User: The target is dCTP deaminase: MVASTDVLDGIVHEPTQTEGRGVDLTVSEVYEITGPGRVDFGGGELEAAELSPHESGKRNADDDYEWWTLDAGQYLLEYNESIAAEAATVTLQTRDELLARGAFHPTLRLTTLDRVPLSVGGAGLTLKENARVSTVVDIER

The starting binder is a nanobody: DVQLQESGGGLVQAGGSLRLSCAASGSLLSMDTVGWWRQAPGKEREFVARIDDDGSTKLADSVKGRFTISIDSAENTLALQMNRLKPEDTAVYYCFAFRGRFYWGQGTQVTVSS

Folding the sequences together gives this model.
Amino acid sequence: MVASTDVLDGIVHEPTQTEGRGVDLTVSEVYEITGPGRVDFGGGELEAAELSPHESGKRNADDDYEWWTLDAGQYLLEYNESIAAEAATVTLQTRDELLARGAFHPTLRLTTLDRVPLSVGGAGLTLKENARVSTVVDIER
Amino acid sequence: DVQLQESGGGLVQAGGSLRLSCAASGSLLSMDTVGWWRQAPGKEREFVARIDDDGSTKLADSVKGRFTISIDSAENTLALQMNRLKPEDTAVYYCFAFRGRFYWGQGTQVTVSS
């Protein structure tokens, strides 16, 4: 099944994002979890975790682009893209190039592109602003 | 390093037309993507239109057939021609460009009265 960009808003550069087997999504922000949340059975005692943006920076003083330098740990990804207002369900996987470099998130079926967890392995990860980090591999309308 | 400035917003009656312009301090043709987003009061921002560097265009379904996006390379400006305007098109319209990072304008208000 070929994923279609029509169900996604905010595609940054369509030729690049569609060169593979799906539609690659780009990271707009990386968050640290700075305080615990709470999860219950009934829903009345749910509490959101505290989040803080992870700071980005230039690798070299004269670069135009910034990078997140991520130590091993858990983060949340926020995307530049969103699912269009139509009721669509997408299947989202970690981009293969991210997997190959020791980071991952679950395969997810989503109707909204809320923040997605990212697990970074023991060697850490350097992630460029607007890097392609996830791939939409299937769409159900 | 790219600065964007929108112009051409204003008040227009339903069914009317308006042309937005976005002047850039750097070459728009050197960008991977240029385009427009909008945000209506109390709503999330919404994609409107873009042009990729291969010349292909994309418009949101809500504006297809009514809006046209173009680049004037001689003037180095991005334009959004908006025809058959509806009250639901009322929003602040933002110009953007992308090349590894986003560059945004400050926005121009479009108000469509019934």
């Amino acid at each position: 099944m070929v994923a279609s960009t029509d169900v996604l808003d905010g595609i940054v550069h369509e030729p690049t994002q569609t060169e593979g087997r799906g539609v690659d999504l780009t990271v707009s922000e990386v968050y640290e979890i700075t305080g615990p949340g709470r999860v219950d059975f009934g829903g009345g005692e749910l509490e959101a975790a505290e989040l803080s943006p992870h700071e980005s920076g230039k690798r070299n003083a004269d670069d135009d682009y910034e990078w997140w330098t991520l130590d091993a740990g858990q983060y949340l990804l926020e995307y530049n893209e969103s699912i269009a207002a139509e009721a669509a369900t997408v299947t989202l996987q970690t981009r293969d190039e991210l997997l190959a470099r020791g980071a991952f998130h679950p395969t997810l079926r989503l109707t909204t592109l809320d923040r997605v967890p990212l697990s970074v392995g023991g060697a850490g990860l350097t992630l460029k602003e607007n890097a392609r980090v996830s791939t939409v591999v299937d769409i159900e309308r | 390093d790219v600065q964007l400035q929108e112009s051409g917003g204003g008040l227009v009656q339903a069914g009317g037309s308006l042309r937005l312009s976005c002047a850039a301090s750097g070459s728009l043709l050197s960008m991977d993507t240029v385009g427009w987003w909008r945000q209506a009061p109390g709503k999330e921002r919404e994609f409107v239109a873009r042009i990729d560097d291969d010349g292909s265009t994309k418009l949101a379904d809500s504006v297809k057939g009514r809006f046209t996006i173009s680049i004037d390379s001689a003037e180095n400006t991005l334009a959004l021609q908006m025809n058959r305007l509806k009250p639901e098109d009322t929003a602040v319209y933002y110009c953007f460009a992308f090349r590894g990072r986003f560059y945004w304008g400050q926005g121009t208000q479009v108000t469509v009265s019934s």

Where do they meet?

Reply: The site centres on the target's loop residues Ile11, Val12 and His13, helical Glu14 and Pro15, and further loops bearing Asp64, Tyr65, Asn80, Glu129 and Asn130. All structures and binding changes here are computed, with none confirmed by measurement. Numbering is sequential along each chain and follows no antibody scheme. Each round mutates the working design, the best binder so far, and is compared with it.

User: Binder Phe102, in CDR3, rests against target Val12, Asn80 and Asn130. Would Phe102→Thr loosen its grip?

Reply: Yes, the predicted grip loosens. No reliable pose emerges, but threonine probably covers too little of the surface the ring occupied.

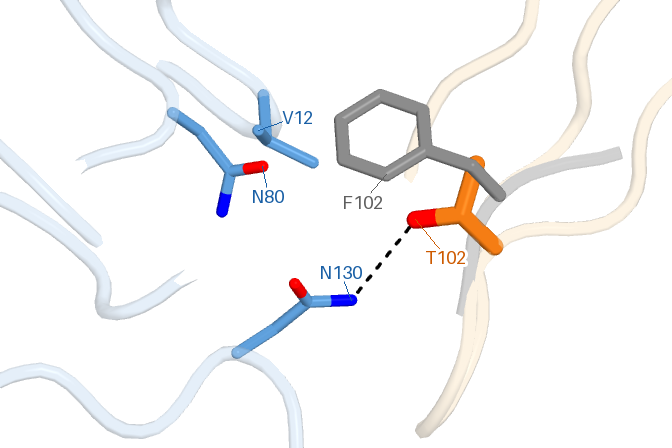
Phe102→Thr beside target Val12, Asn80 and Asn130, with the old side chain gray, the new one orange and target residues blue. These views use one predicted model apiece and draw its polar contacts as dashes; the text follows the consensus of the predictions, so the two can differ.

User: Would Phe102→Ser, replacing that same ring, make a stronger or weaker candidate?

Reply: Weaker, the prediction suggests. Its contacts are uncertain, though serine offers even less nonpolar surface to target Val12.

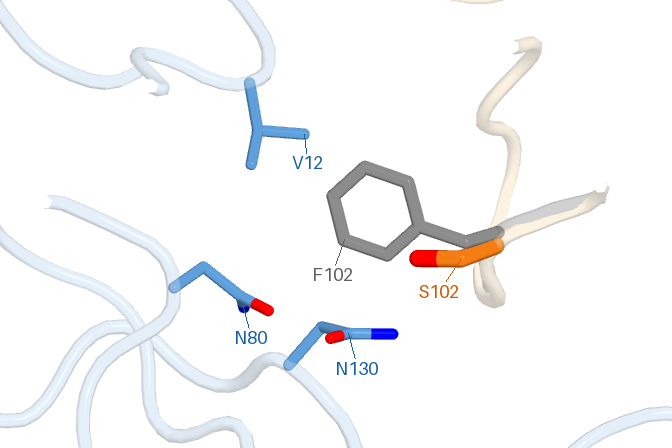
Phe102→Ser laid onto the earlier pose, with target Val12, Asn80 and Asn130.

User: The backbone of Gly100, in CDR3, hydrogen-bonds to target Asn130. Does Gly100→Leu strengthen the hold?

Reply: No, predicted binding gets weaker, and the pose is unsettled. Leucine may crowd the site or disfavor a backbone shape that glycine allows.

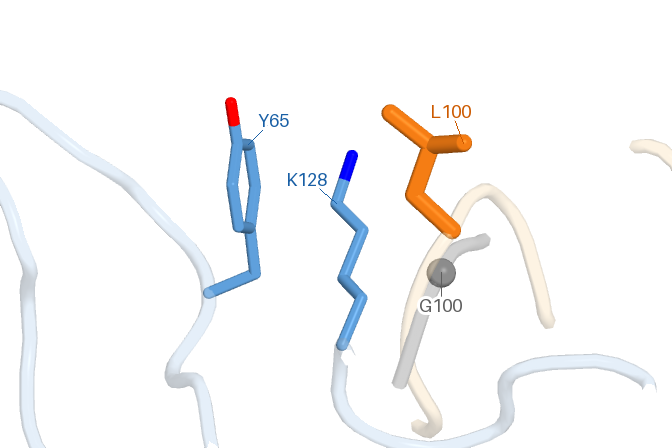
Gly100→Leu with target Tyr65 and Lys128.

User: In CDR2, Asp53 touches and hydrogen-bonds to target His13. Would the Asp53→Glu variant lose grip?

Reply: Yes, its modelled grip slackens, with no dependable pose. The charge is unchanged, so the extra length may misplace the hydrogen bond.

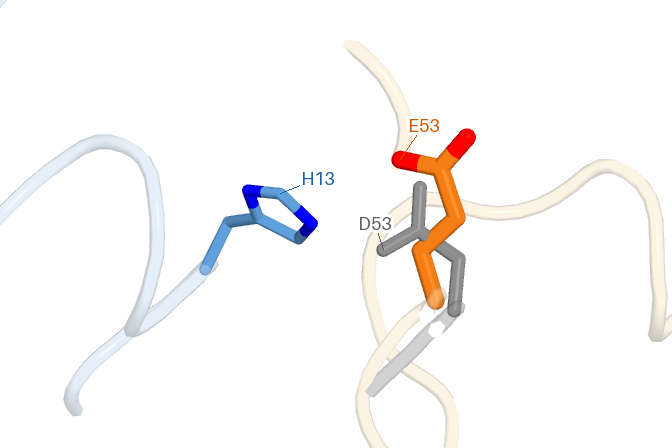
Asp53→Glu laid onto the earlier pose, with target His13.

User: Thr33, in CDR1, lies against target Val12 and hydrogen-bonds to its backbone. Is Thr33→Ile a stronger or weaker candidate?

Reply: Weaker, as computed. Its placement is unclear, but isoleucine lacks the hydroxyl that presumably anchors this spot.

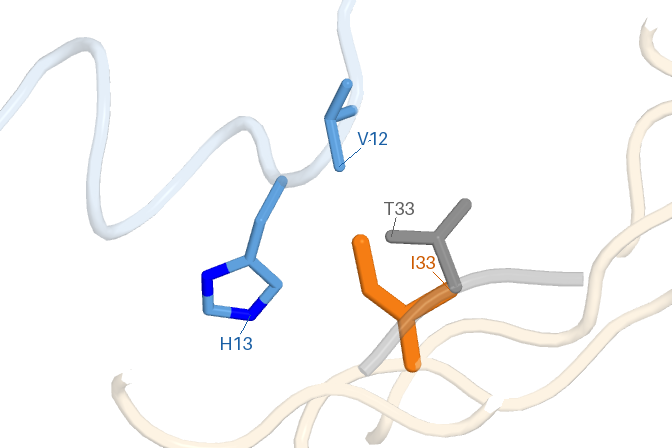
Thr33→Ile with target Val12 and His13.

User: In CDR3, Phe98 and Phe102 both contact target Val12 and Asn130. Does Phe98→Tyr with Phe102→Ile strengthen binding?

Reply: No, binding is predicted to weaken, and no trustworthy pose results. Losing the ring at 102 could account for it, but the two mutations cannot be judged separately.

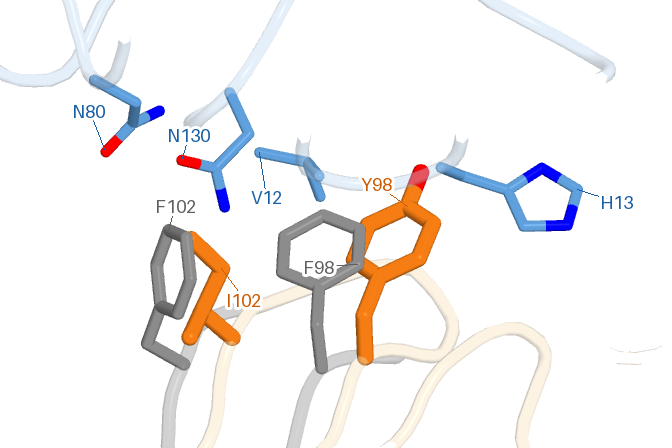
Phe98→Tyr and Phe102→Ile with target Val12, His13, Asn80 and Asn130.

User: Would Thr33→Val, at the hydrogen bond to target Val12, cost any grip?

Reply: Yes, the grip is expected to loosen. The contacts are unresolved, but valine nearly matches threonine's shape, which points to the missing hydroxyl.

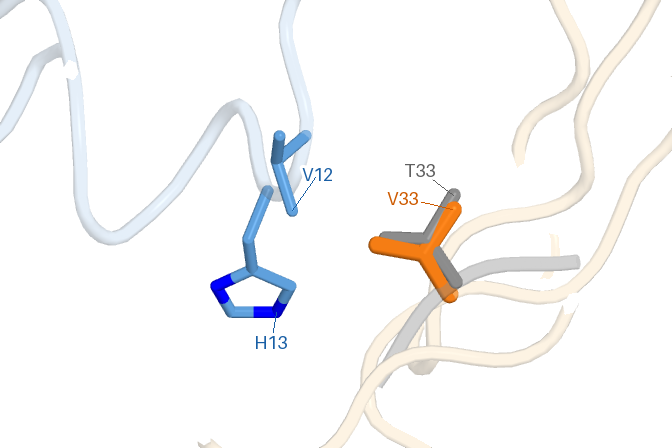
Thr33→Val with target Val12 and His13.

User: Would Phe102→Leu, against target Val12, Asn80 and Asn130, be a stronger or weaker candidate?

Reply: Weaker, by prediction, again without a reliable pose. Leucine is sizeable and nonpolar, so the flat aromatic ring itself seems to matter.

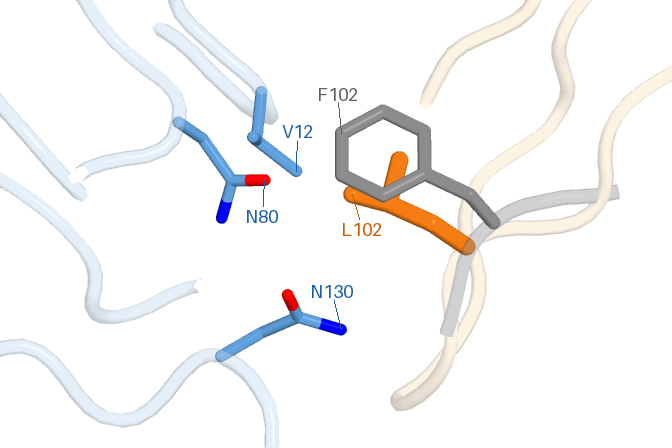
Phe102→Leu with target Val12, Asn80 and Asn130.

User: Arg99, in CDR3, hydrogen-bonds through its backbone to target Tyr65. Does Arg99→Trp strengthen the hold?

Reply: No, computed binding gets weaker. The pose is uncertain, and a backbone contact does not explain the loss. The bulky ring might disturb the loop.

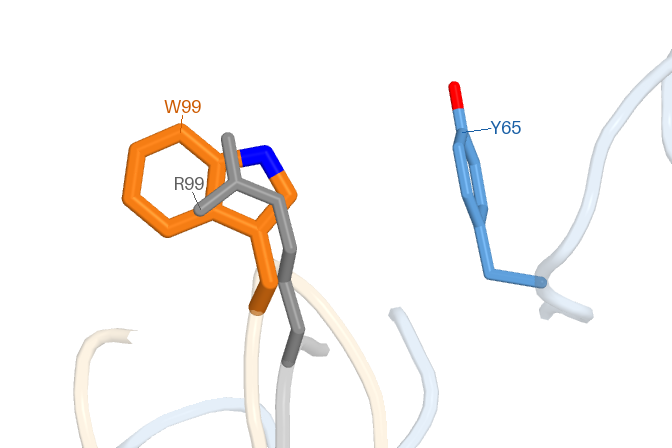
Arg99→Trp with target Tyr65.

User: Arg101, in CDR3, hydrogen-bonds to the backbone of target Asp64 and lies against Glu129, forming a salt bridge. Would Arg101→His loosen the grip?

Reply: No, the predicted grip tightens, and this becomes the working design. Histidine keeps the backbone bond, hydrogen-bonds to target Glu129 and nestles against Asp64, Tyr65 and Glu129. Binder Tyr103 and the backbone of binder Asp1 also gain hydrogen bonds to target Asp64. The compact ring may allow a closer fit that outweighs the lost salt bridge.

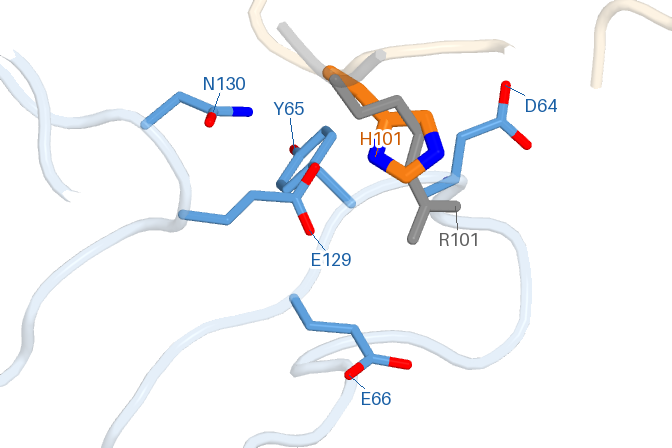
Arg101→His with target Asp64, Tyr65, Glu66, Glu129 and Asn130.

User: Asp54, in CDR2, only grazes target Pro15. Would Asp54→Tyr give a stronger or weaker candidate?

Reply: Stronger, the prediction suggests, so it is carried forward. Tyrosine settles against target Pro15, and the gain plausibly reflects how well aromatic rings pair with proline. Elsewhere, the backbone of binder Asp32 gains a hydrogen bond to target His13, and binder Trp37 leaves target Gly10. Target Glu14 loses both its salt bridge to binder Arg50 and its closeness to the like-charged binder Asp52.

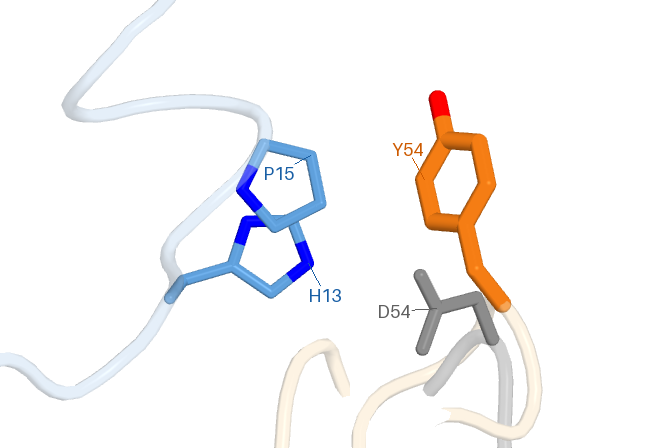
Asp54→Tyr with target His13 and Pro15.

User: Binder His101 now sits among target Asp64, Tyr65 and Glu129. Does His101→Tyr strengthen the hold?

Reply: No, predicted binding gets far weaker, with no settled pose. Tyrosine is probably too long to reproduce histidine's two hydrogen bonds.

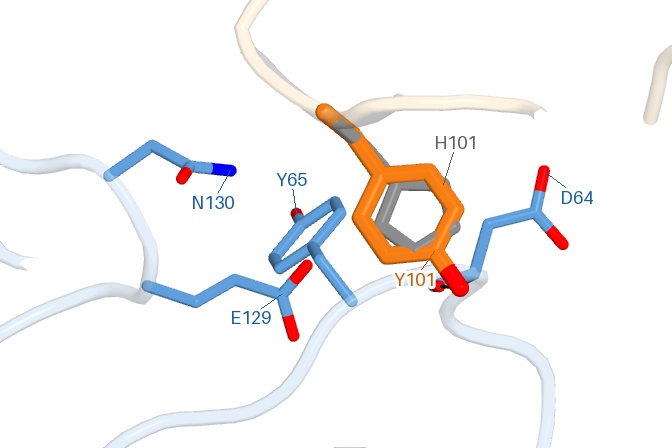
His101→Tyr with target Asp64, Tyr65, Glu129 and Asn130.

User: Asp32, in CDR1, touches target His13 and makes that backbone bond to it. Would the Asp32→Leu variant lose grip?

Reply: No, its modelled grip tightens, and leucine joins the working design. It still lies against target His13, though the hydrogen bond is gone. A nonpolar side chain may cover the ring at less cost than a charge that must shed water.

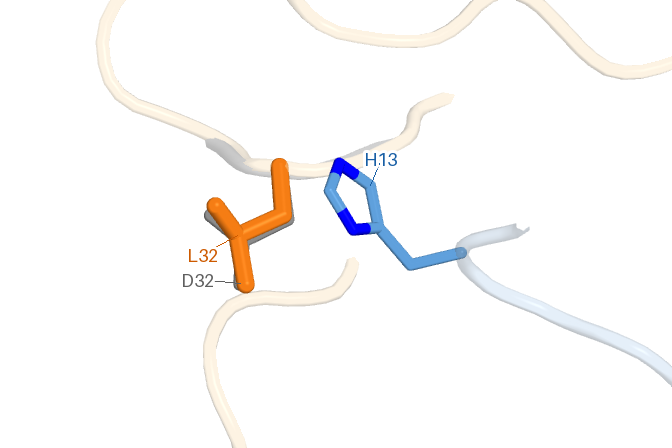
Asp32→Leu with target His13.

User: Binder Asp53 hydrogen-bonds to target His13, and binder His101 to target Asp64 and Glu129. Is Asp53→His with His101→Tyr a stronger or weaker candidate?

Reply: Far weaker, as computed, and its contacts are unclear. His101→Tyr alone gives a large predicted loss, so this round says little about position 53.

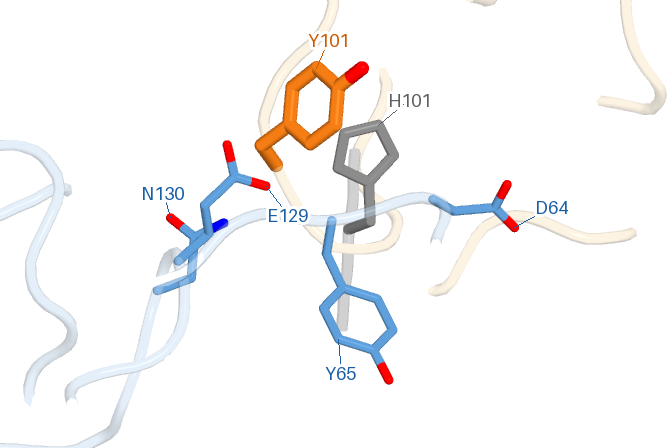
His101→Tyr in the double mutant, with target Asp64, Tyr65, Glu129 and Asn130.

User: Does His101→Leu, at those same bonds to target Asp64 and Glu129, strengthen binding?

Reply: No, binding is expected to be much weaker. Leucine still touches target Asp64, Tyr65 and Glu129 but makes neither hydrogen bond, and binder Tyr103 loses its hold on target Asp64. Filling this polar space is apparently not enough.

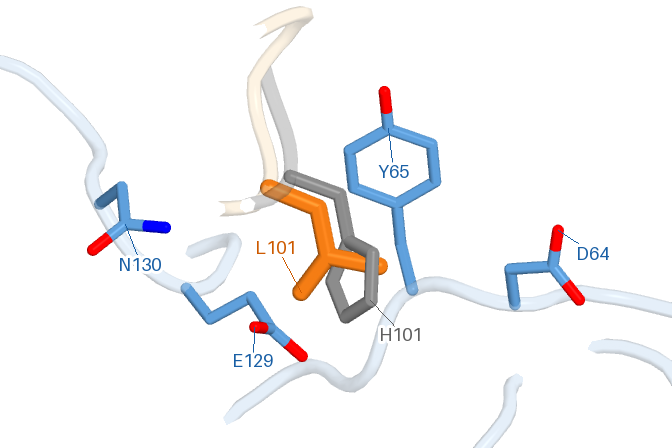
His101→Leu with target Asp64, Tyr65, Glu129 and Asn130.

User: Binder Leu32 rests on target His13, and binder Phe102 on target Val12 and Asn130. Would Leu32→Ser with Phe102→Ile loosen the grip?

Reply: Yes, the predicted grip loosens greatly, leaving no dependable pose. Both mutations remove nonpolar surface, and either or both could be responsible.

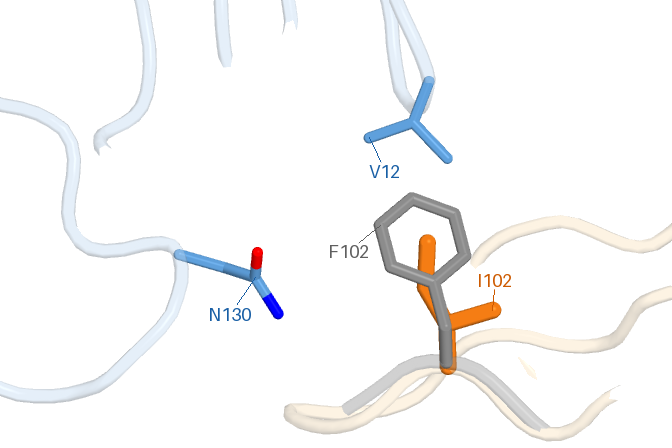
Phe102→Ile in the double mutant, laid onto the earlier pose, with target Val12 and Asn130.

User: Tyr103, in CDR3, leans on target Asp64 and hydrogen-bonds to it. Would Tyr103→Arg make a stronger or weaker candidate?

Reply: Weaker, by prediction. Arginine hardly reaches target Asp64 despite its opposite charge, and binder Asp1 loses its backbone bond there. A well-placed ring and hydroxyl seem to count for more than charge.

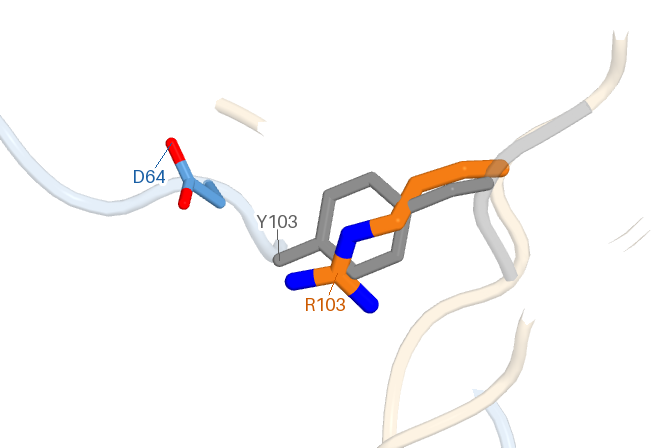
Tyr103→Arg with target Asp64.

User: Leu28, in CDR1, has no lasting target contact. Arg50, in CDR2, touches target Ile11, hydrogen-bonds to its backbone and, in the current model, again forms a salt bridge with Glu14. Does Leu28→Ile with Arg50→Lys strengthen the hold?

Reply: Yes, it strengthens predicted binding, and both mutations are kept. Lysine retains the hydrogen bond and salt bridge but no longer lies against target Ile11, while Ile28 makes no lasting contact. Binder Asp52 is again near the like-charged target Glu14. These contacts do not explain the gain, and neither mutation can be credited alone.

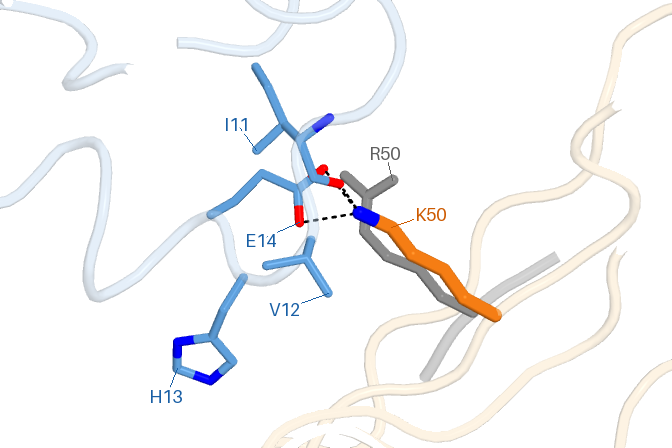
Arg50→Lys with target Ile11, Val12, His13 and Glu14.

User: Which design comes out best overall?

Reply: The one carrying Leu28→Ile, Asp32→Leu, Arg50→Lys, Asp54→Tyr and Arg101→His. It is predicted to bind far better than the start, with a confidently modelled interface.

Its sequence is: DVQLQESGGGLVQAGGSLRLSCAASGSILSMLTVGWWRQAPGKEREFVAKIDDYGSTKLADSVKGRFTISIDSAENTLALQMNRLKPEDTAVYYCFAFRGHFYWGQGTQVTVSS

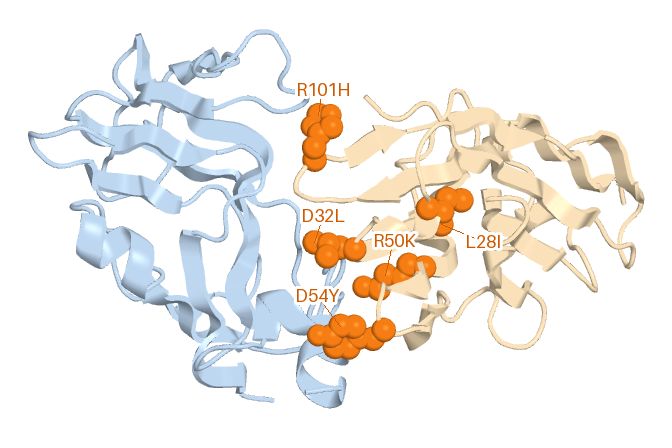
The whole final complex, with the target pale blue, the binder pale orange and side chains that differ from the start as orange spheres.

User: What does this target want from a binder?

Reply: In CDR3, the predictions favor Phe98 and Phe102 over target Val12 and Asn130, with Gly100 bonding to Asn130 through its backbone. Around target Asp64, Tyr65 and Glu129, they favor a compact, hydrogen-bonding histidine at 101, supported by Tyr103.

Along target Ile11 to Pro15, they favor a hydroxyl at binder position 33 for the Val12 backbone, a nonpolar leucine at 32 and a short aspartate at 53 for His13, and an aromatic ring at 54 for Pro15. A positive side chain at 50 pairs with target Glu14, though lysine is only assessed alongside Ile28.

The predictions argue against smaller, nonaromatic residues at 102, valine or isoleucine at 33, and added length or bulk at 53, 99 or 100. They also disfavor arginine at 103 and, strongly, tyrosine or leucine at 101. Even beside the target's acidic residues, close fit and well-placed hydrogen bonds appear to serve better than positive charge alone.